# A nanobody interface with the divalent-cation tolerance protein CutA

The target is the divalent-cation tolerance protein CutA from Verrucomicrobiota: MKLALTTFATQEEAAAVVRQLLEERVIACGTILPPARSLYVWHGKVEDSTESVVLLKTGASRLDDLRERLLALHPYDTPEFVVLDPETASPAYLAWVRQSCGE

The starting nanobody, numbered sequentially along its chain, is: QVQLVESGGGSVQAGGSLRLSCAASGVTSSIRVMGWFRQAPGKQREFVAAINTRNGLTYYADSVKGRFTITRDNAKNTMYLQMDSLKPEDTAVYYCNARALRVSPGREDYWGQGTQVTVSS

Predicted starting complex, target first:
Amino acid sequence: MKLALTTFATQEEAAAVVRQLLEERVIACGTILPPARSLYVWHGKVEDSTESVVLLKTGASRLDDLRERLLALHPYDTPEFVVLDPETASPAYLAWVRQSCGE
Amino acid sequence: QVQLVESGGGSVQAGGSLRLSCAASGVTSSIRVMGWFRQAPGKQREFVAAINTRNGLTYYADSVKGRFTITRDNAKNTMYLQMDSLKPEDTAVYYCNARALRVSPGREDYWGQGTQVTVSS
Repeated sequence: MKLALTTFATQEEAAAVVRQLLEERVIACGTILPPARSLYVWHGKVEDSTESVVLLKTGASRLDDLRERLLALHPYDTPEFVVLDPETASPAYLAWVRQSCGE
Repeated sequence: QVQLVESGGGSVQAGGSLRLSCAASGVTSSIRVMGWFRQAPGKQREFVAAINTRNGLTYYADSVKGRFTITRDNAKNTMYLQMDSLKPEDTAVYYCNARALRVSPGREDYWGQGTQVTVSS
């Protein structure tokens, strides 16, 4: 399985995109974390913005499809899409992820 | 620079309808989301609805889902909020919002002046 991090400006935008990705079976789960603060430099200034962080869980064979669909659906022109490779996952959980993505 | 001009606010009885409009002008090619927030007296400003200007995907707060419909006229850079089955709890100042969303987490927000919606019981 693979994990992917992305962020949205609002919880509602995150929920709508996660719902669409679930309906398309390109993810098994999208966990939307409570609103977070992001600090970053933007046009020479330190900004402090509220974001919704999302952890996406998918099968390894679906990662390219997920990237394409997320980029098409995401409100940002260049969204965060950072892939994490889990060292291990419990066999029953991994089987559920694979089945949910049509692996 | 983006300017937002709102219209359509007013007073209605509970169960009634209103249609809000927001016209965008200026440098609008970078606007990726247009939407509405509202603020009732003594409360925080809250999200109502929004639309993705590239693909038409819509987003709704749970409190308005099924009653409010957001649409956009691409040719006129104008967004509409159809508000049906209005309740007294929908009473608020409604703000048009537009967001430039180039590289996450960077964002630029533009706001209208607000329009009052009052729903009497």

Every structure and binding outcome described here is a computational prediction, not a measurement.

## CDR3 beside the target's Y40 and W42

The first mutant swaps R to Q at position 107, in CDR3, and is a far poorer predicted binder. The arginine only grazes the target's A9, Y40, W42, T50 and Y76, while the glutamine forms a backbone hydrogen bond to W42. Farther away, the binder's R54 loses its salt bridge to the target's D77 and its hydrogen bond to the H74 backbone. The cost may therefore lie in a wider shift of the interface.

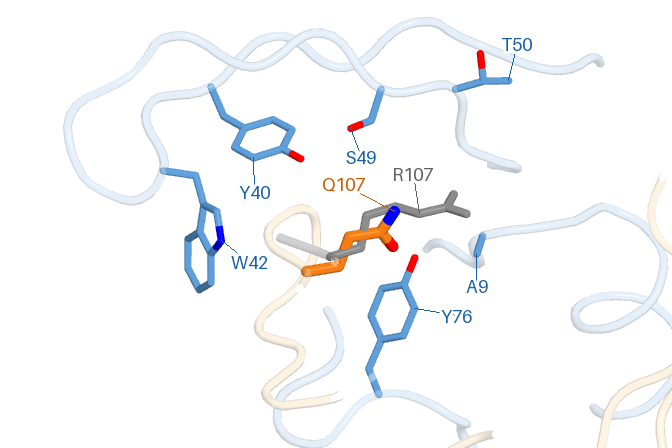
R to Q at position 107, with the old side chain in gray, the new one in orange and target residues, including Y40, W42 and Y76, in blue. Dashes in these pictures mark polar contacts in a single prediction; the text counts only contacts that most of the models share.

Swapping R to S at position 107 gives a predicted loss. Serine keeps only faint contact with the target's W42 and Y76. Since both replacements fare worse, arginine's length or charge may matter more than its light contacts suggest, and the starting sequence remains the working design.

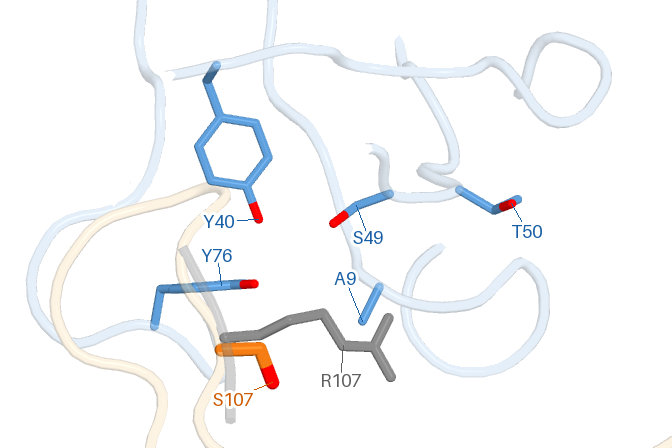
R to S at position 107, near the target's A9, Y40 and Y76.

## CDR1 and CDR3 around the target's P75 to D77 loop

With R to N at position 32, in CDR1, the modelled interaction gets stronger. The arginine lies against the target's D77 and forms a salt bridge with it. Asparagine gives up that charge pairing but hydrogen-bonds to both D77 and the backbone of P75, so a short polar side chain seems to fit this loop better. The mutant becomes the working design.

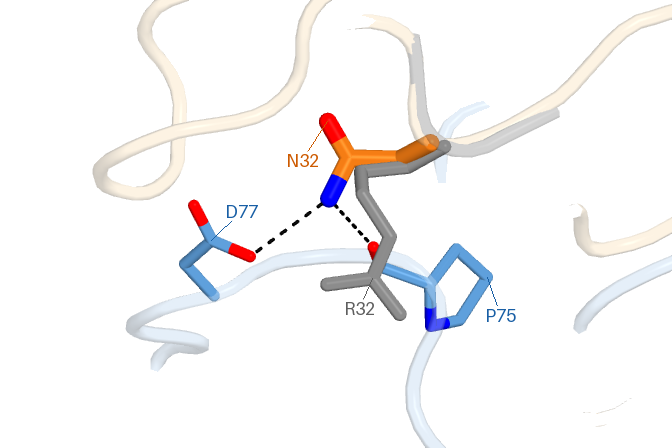
R to N at position 32, beside the target's P75 and D77.

The next mutant combines G to L at position 106 with E to N at position 108, both in CDR3, and is disfavored by the calculation. Leucine keeps glycine's backbone hydrogen bond to the target's Y76 and adds contact with the rings of Y40 and W42. Asparagine, however, loses the glutamate's hydrogen bond to W42 and finds no stable partner. The effects of the swaps cannot be separated, and neither is kept.

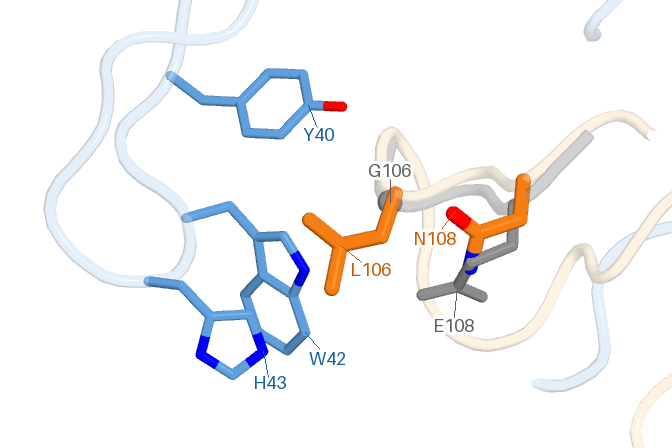
G to L at position 106 and E to N at position 108, with the target's Y40, W42 and H43.

A swap of N to I at position 32 brings a large predicted loss. Isoleucine rests against the target's Y76 and D77, but its side chain cannot make asparagine's hydrogen bonds. The binder's P105 and G106 also lose their backbone bonds to the target's Y76, which suggests that polar anchoring by CDR1 helps to seat CDR3.

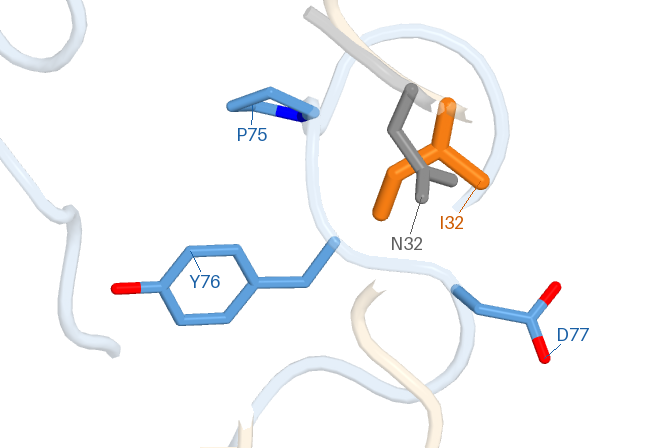
N to I at position 32, next to the target's P75, Y76 and D77.

## The target's E12 to A16 helix and the neighboring CDR3 site

Changing Y to T at position 59, in CDR2, leaves predicted binding about the same. Threonine touches E12, E13 and A16 on the target helix just as tyrosine does, so the aromatic ring appears dispensable. The working design retains tyrosine.

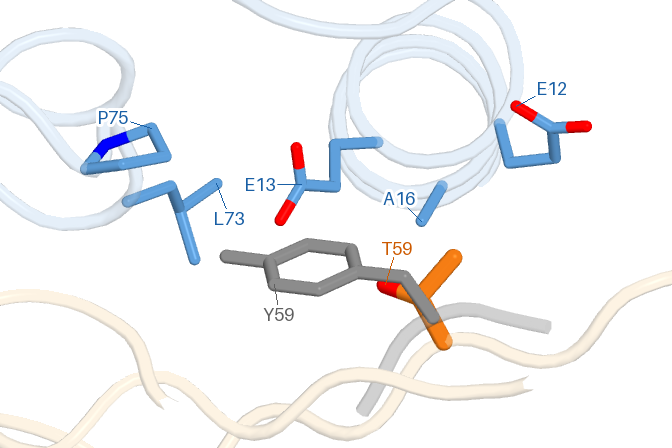
Y to T at position 59, facing the target's E12, E13 and A16.

The calculation is likewise indifferent to G to A at position 106, which is not carried forward. Alanine preserves the backbone bond to the target's Y76 and reaches W42, while the binder's S104 trades a hydrogen bond to the target's T7 for one to the E80 backbone. There is evidently room for a side chain here.

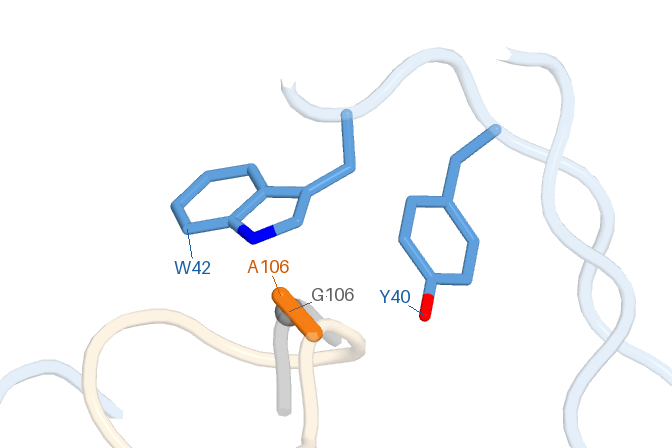
G to A at position 106, beside the target's Y40 and W42.

A mutant pairing Y to S at position 59 with P to A at position 105, in CDR3, is a poorer predicted binder. Serine touches the target's E12 and E13 but no longer A16. Alanine stays against the target's Y40 but loses proline's backbone bond to Y76, and the binder's S104 and G106 lose their backbone bonds to the target's T78 and Y76, respectively. Removing the rigid proline may loosen CDR3, although this mutant does not isolate that effect.

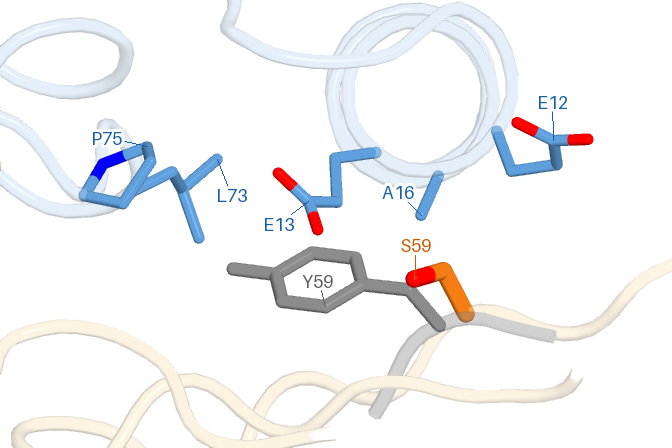
Y to S at position 59, with the target's E12, E13 and A16.

The modelled interaction gets much weaker with R to G at position 99, in CDR3. Arginine forms a salt bridge with the target's E13, whereas glycine makes no lasting contact. The binder's N32 and L101 also lose their hold on the target's P75, so the added flexibility may unsettle more than the charge pair.

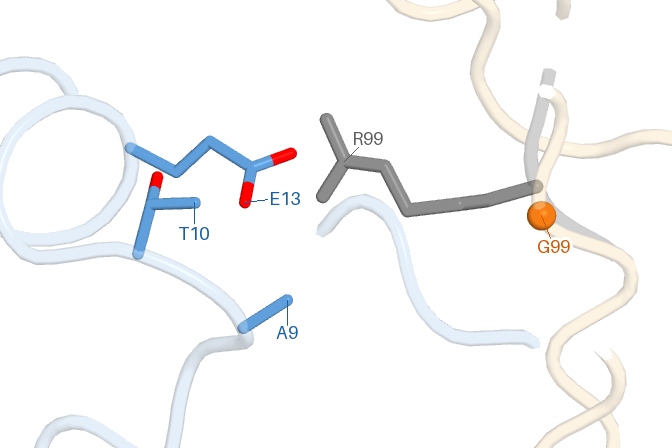
R to G at position 99, near the target's A9, T10 and E13.

Together, Y to H at position 59 and P to F at position 105 are strongly disfavored by the calculation. The original residues lie against the target helix and Y40, respectively, but the mutant cannot be placed reliably on the target. Its contacts therefore offer no explanation, and neither swap can be singled out.

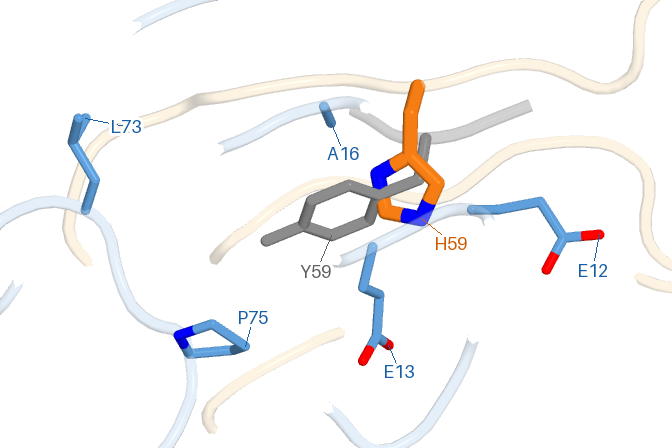
Y to H at position 59, shown with the target's E12, E13 and A16.

The swap of Y to Q at position 59 produces a predicted loss. Glutamine touches the same target residues as tyrosine and threonine, namely E12, E13 and A16, and the binder's R107 even gains a hydrogen bond to the target's A9 backbone. The contacts do not explain this result.

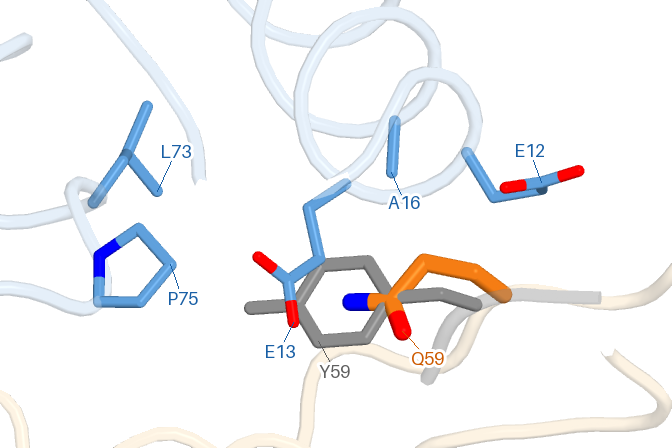
Y to Q at position 59, against the target's E12, E13 and A16.

With R to D at position 99, the mutant is a poorer predicted binder. The salt bridge gives way to a negative charge close to the target's E13, which should be repulsive. Both replacements point to the value of arginine, though glycine's larger loss suggests that charge is only part of the reason. The working design still carries N32 as its only swap.

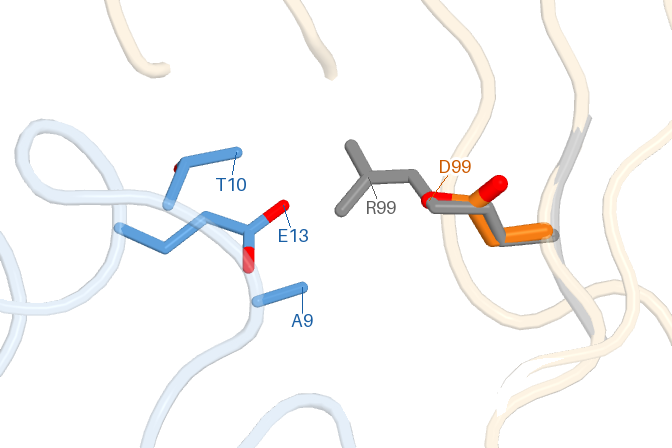
R to D at position 99, near the target's T10 and E13.

## CDR3 along the target's W42 and P75 to E80

Swapping R to P at position 102 yields a predicted gain. Arginine makes a salt bridge to the target's D77 and backbone bonds to D77 and T78. Proline keeps only the T78 bond and lays its ring against the target's W42. That nonpolar contact, perhaps with a stiffer backbone, appears to outweigh the lost polar interactions, and P102 joins the working design.

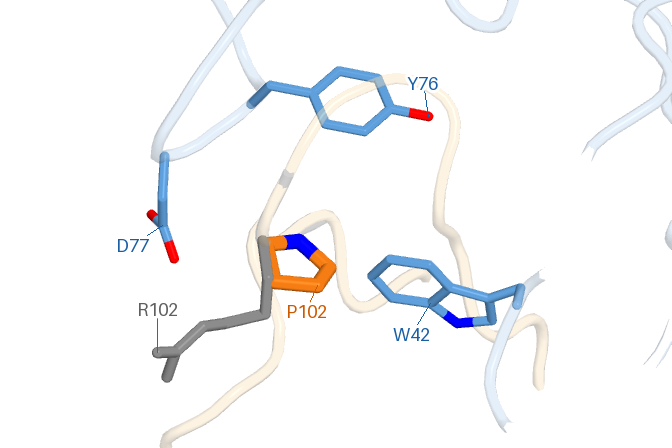
R to P at position 102, among the target's W42, Y76 and D77.

The mutant with L to I at position 101 is a much poorer predicted binder. Isoleucine keeps leucine's contact with the target's Y76 and its backbone bond to D77, but misses P75. The binder's N32 loses its bond to the target's P75 as well, and the binder's P105 and G106 lose theirs to Y76. Branching closer to the backbone probably spoils a fit on which the neighbors depend.

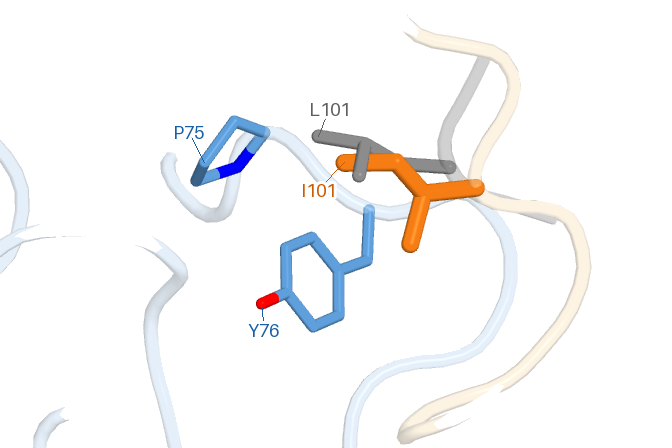
L to I at position 101, beside the target's P75 and Y76.

A swap of G to F at position 106 makes little predicted difference and is not adopted. Phenylalanine keeps the backbone bond to the target's Y76 and meets Y40 and W42, but the binder's P102 loses contact with that tryptophan. Gains and losses may cancel, so bulk alone brings no clear benefit.

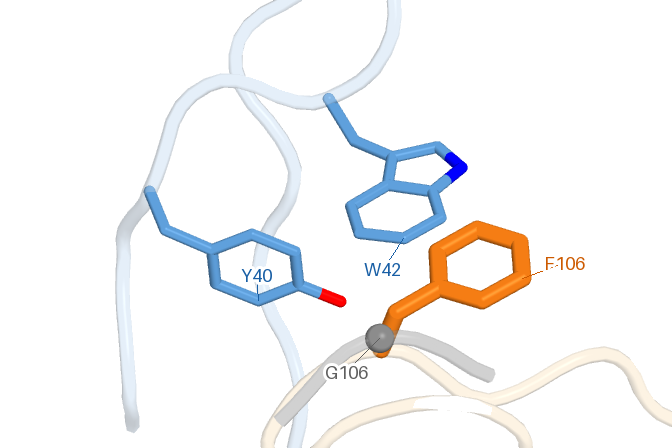
G to F at position 106, with the target's Y40 and W42.

## CDR2 and CDR3 across the binding face

The modelled interaction is essentially unchanged by T to H at position 58, in CDR2. Both residues only brush the target's A16, as expected of a peripheral position, and threonine stays.

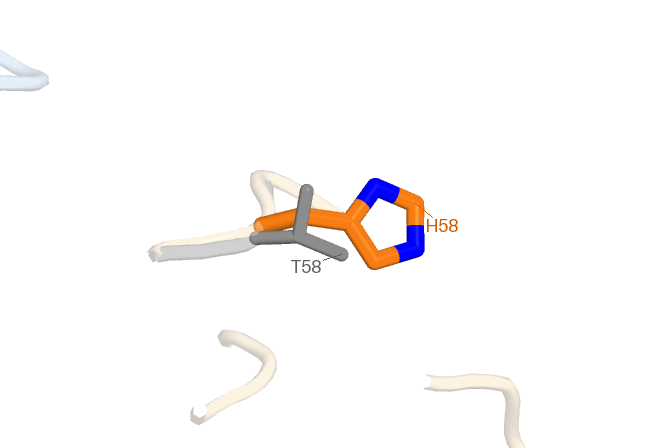
T to H at position 58, with no target residue close enough to be drawn.

The calculation disfavors P to L at position 102. Leucine retains the backbone bond to the target's T78 but loses the contact with W42. As with arginine, the comparison suggests that proline's compact, constrained ring is what suits this spot.

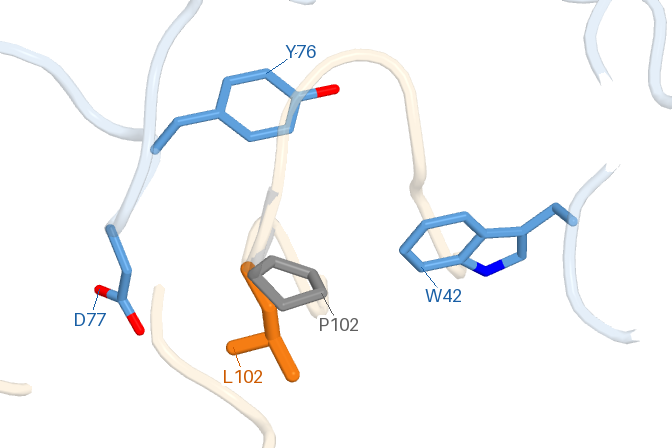
P to L at position 102, near the target's W42, Y76 and D77.

Combining Y to S at position 59 with G to H at position 106 gives a better predicted binder. Tyrosine here touches the target's E13 and A16, while serine touches E12 and E13, and the binder's F47, A50 and L57 gain contacts with the same helix. Histidine keeps the backbone bond to the target's Y76 and both lies against and hydrogen-bonds to Y40 and W42. A polar ring plausibly suits these aromatic residues, which have polar groups of their own. Neither swap is tested alone, so the credit is shared, and both enter the working design.

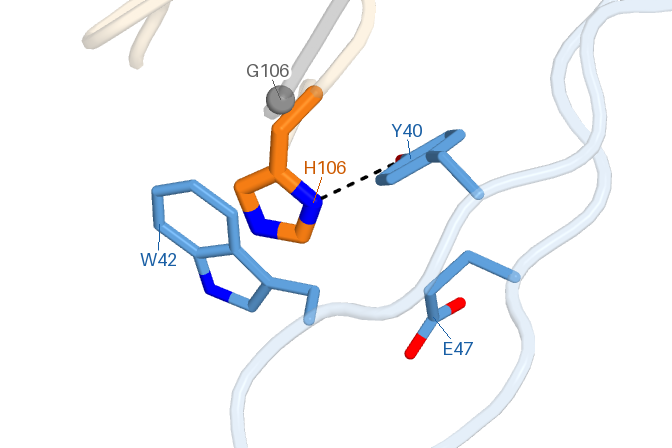
G to H at position 106, with the target's Y40, W42 and E47.

Swapping N to V at position 55, in CDR2, is neutral in the calculation. Asparagine's hydrogen bond to the backbone of the target's A72 gives way to slight contact with A72 and L73, suggesting that the bond contributes little. The swap is not kept.

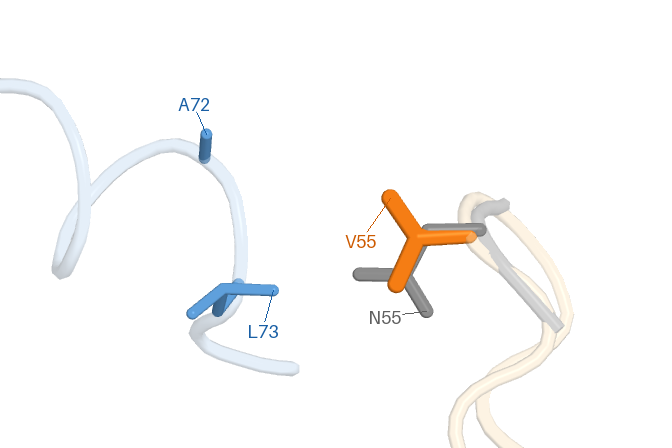
N to V at position 55, beside the target's A72 and L73.

## The complex as a whole

The best design carries R to N at position 32, Y to S at position 59, R to P at position 102 and G to H at position 106. It is a far better predicted binder than the start, and its interface is modelled with confidence.

Its sequence is: QVQLVESGGGSVQAGGSLRLSCAASGVTSSINVMGWFRQAPGKQREFVAAINTRNGLTSYADSVKGRFTITRDNAKNTMYLQMDSLKPEDTAVYYCNARALPVSPHREDYWGQGTQVTVSS

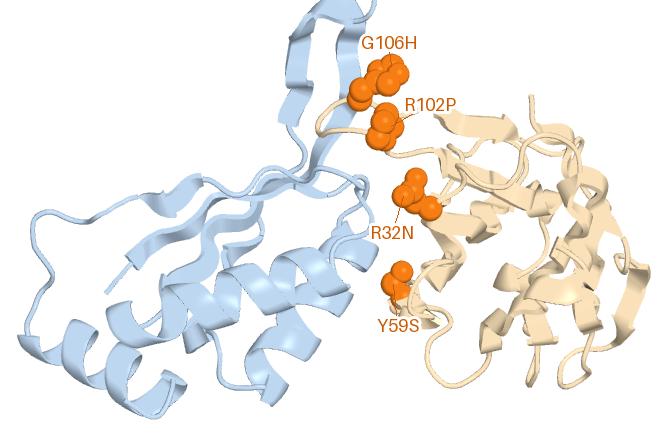
The final complex, with the target in pale blue, the binder in pale orange and side chains that differ from the start as orange spheres.

The predictions favor a binder whose CDR3 follows the target's P75 to E80 loop, pairing backbone to backbone through positions 101, 102 and 104. They favor leucine at 101 against the target's P75 and Y76, proline at 102 against W42, and a short hydrogen-bonding asparagine at 32 beside P75 and D77. Arginine is preferred at 99, opposite the target's E13, and at 107. Histidine at 106, bonding to the target's Y40 and W42, is favored in combination with a small serine at 59, while positions 55 and 58 tolerate the swaps tried.

The calculations argue against isoleucine at 32 or 101, glycine or an acidic residue at 99, glutamine at 59, leucine in place of P102, and shorter neutral residues at 107. Proline is also the safer choice at 105, although its replacements appear only alongside other swaps. Across this surface, the predictions favor side chains that fit closely while preserving CDR3's backbone pairing with the target.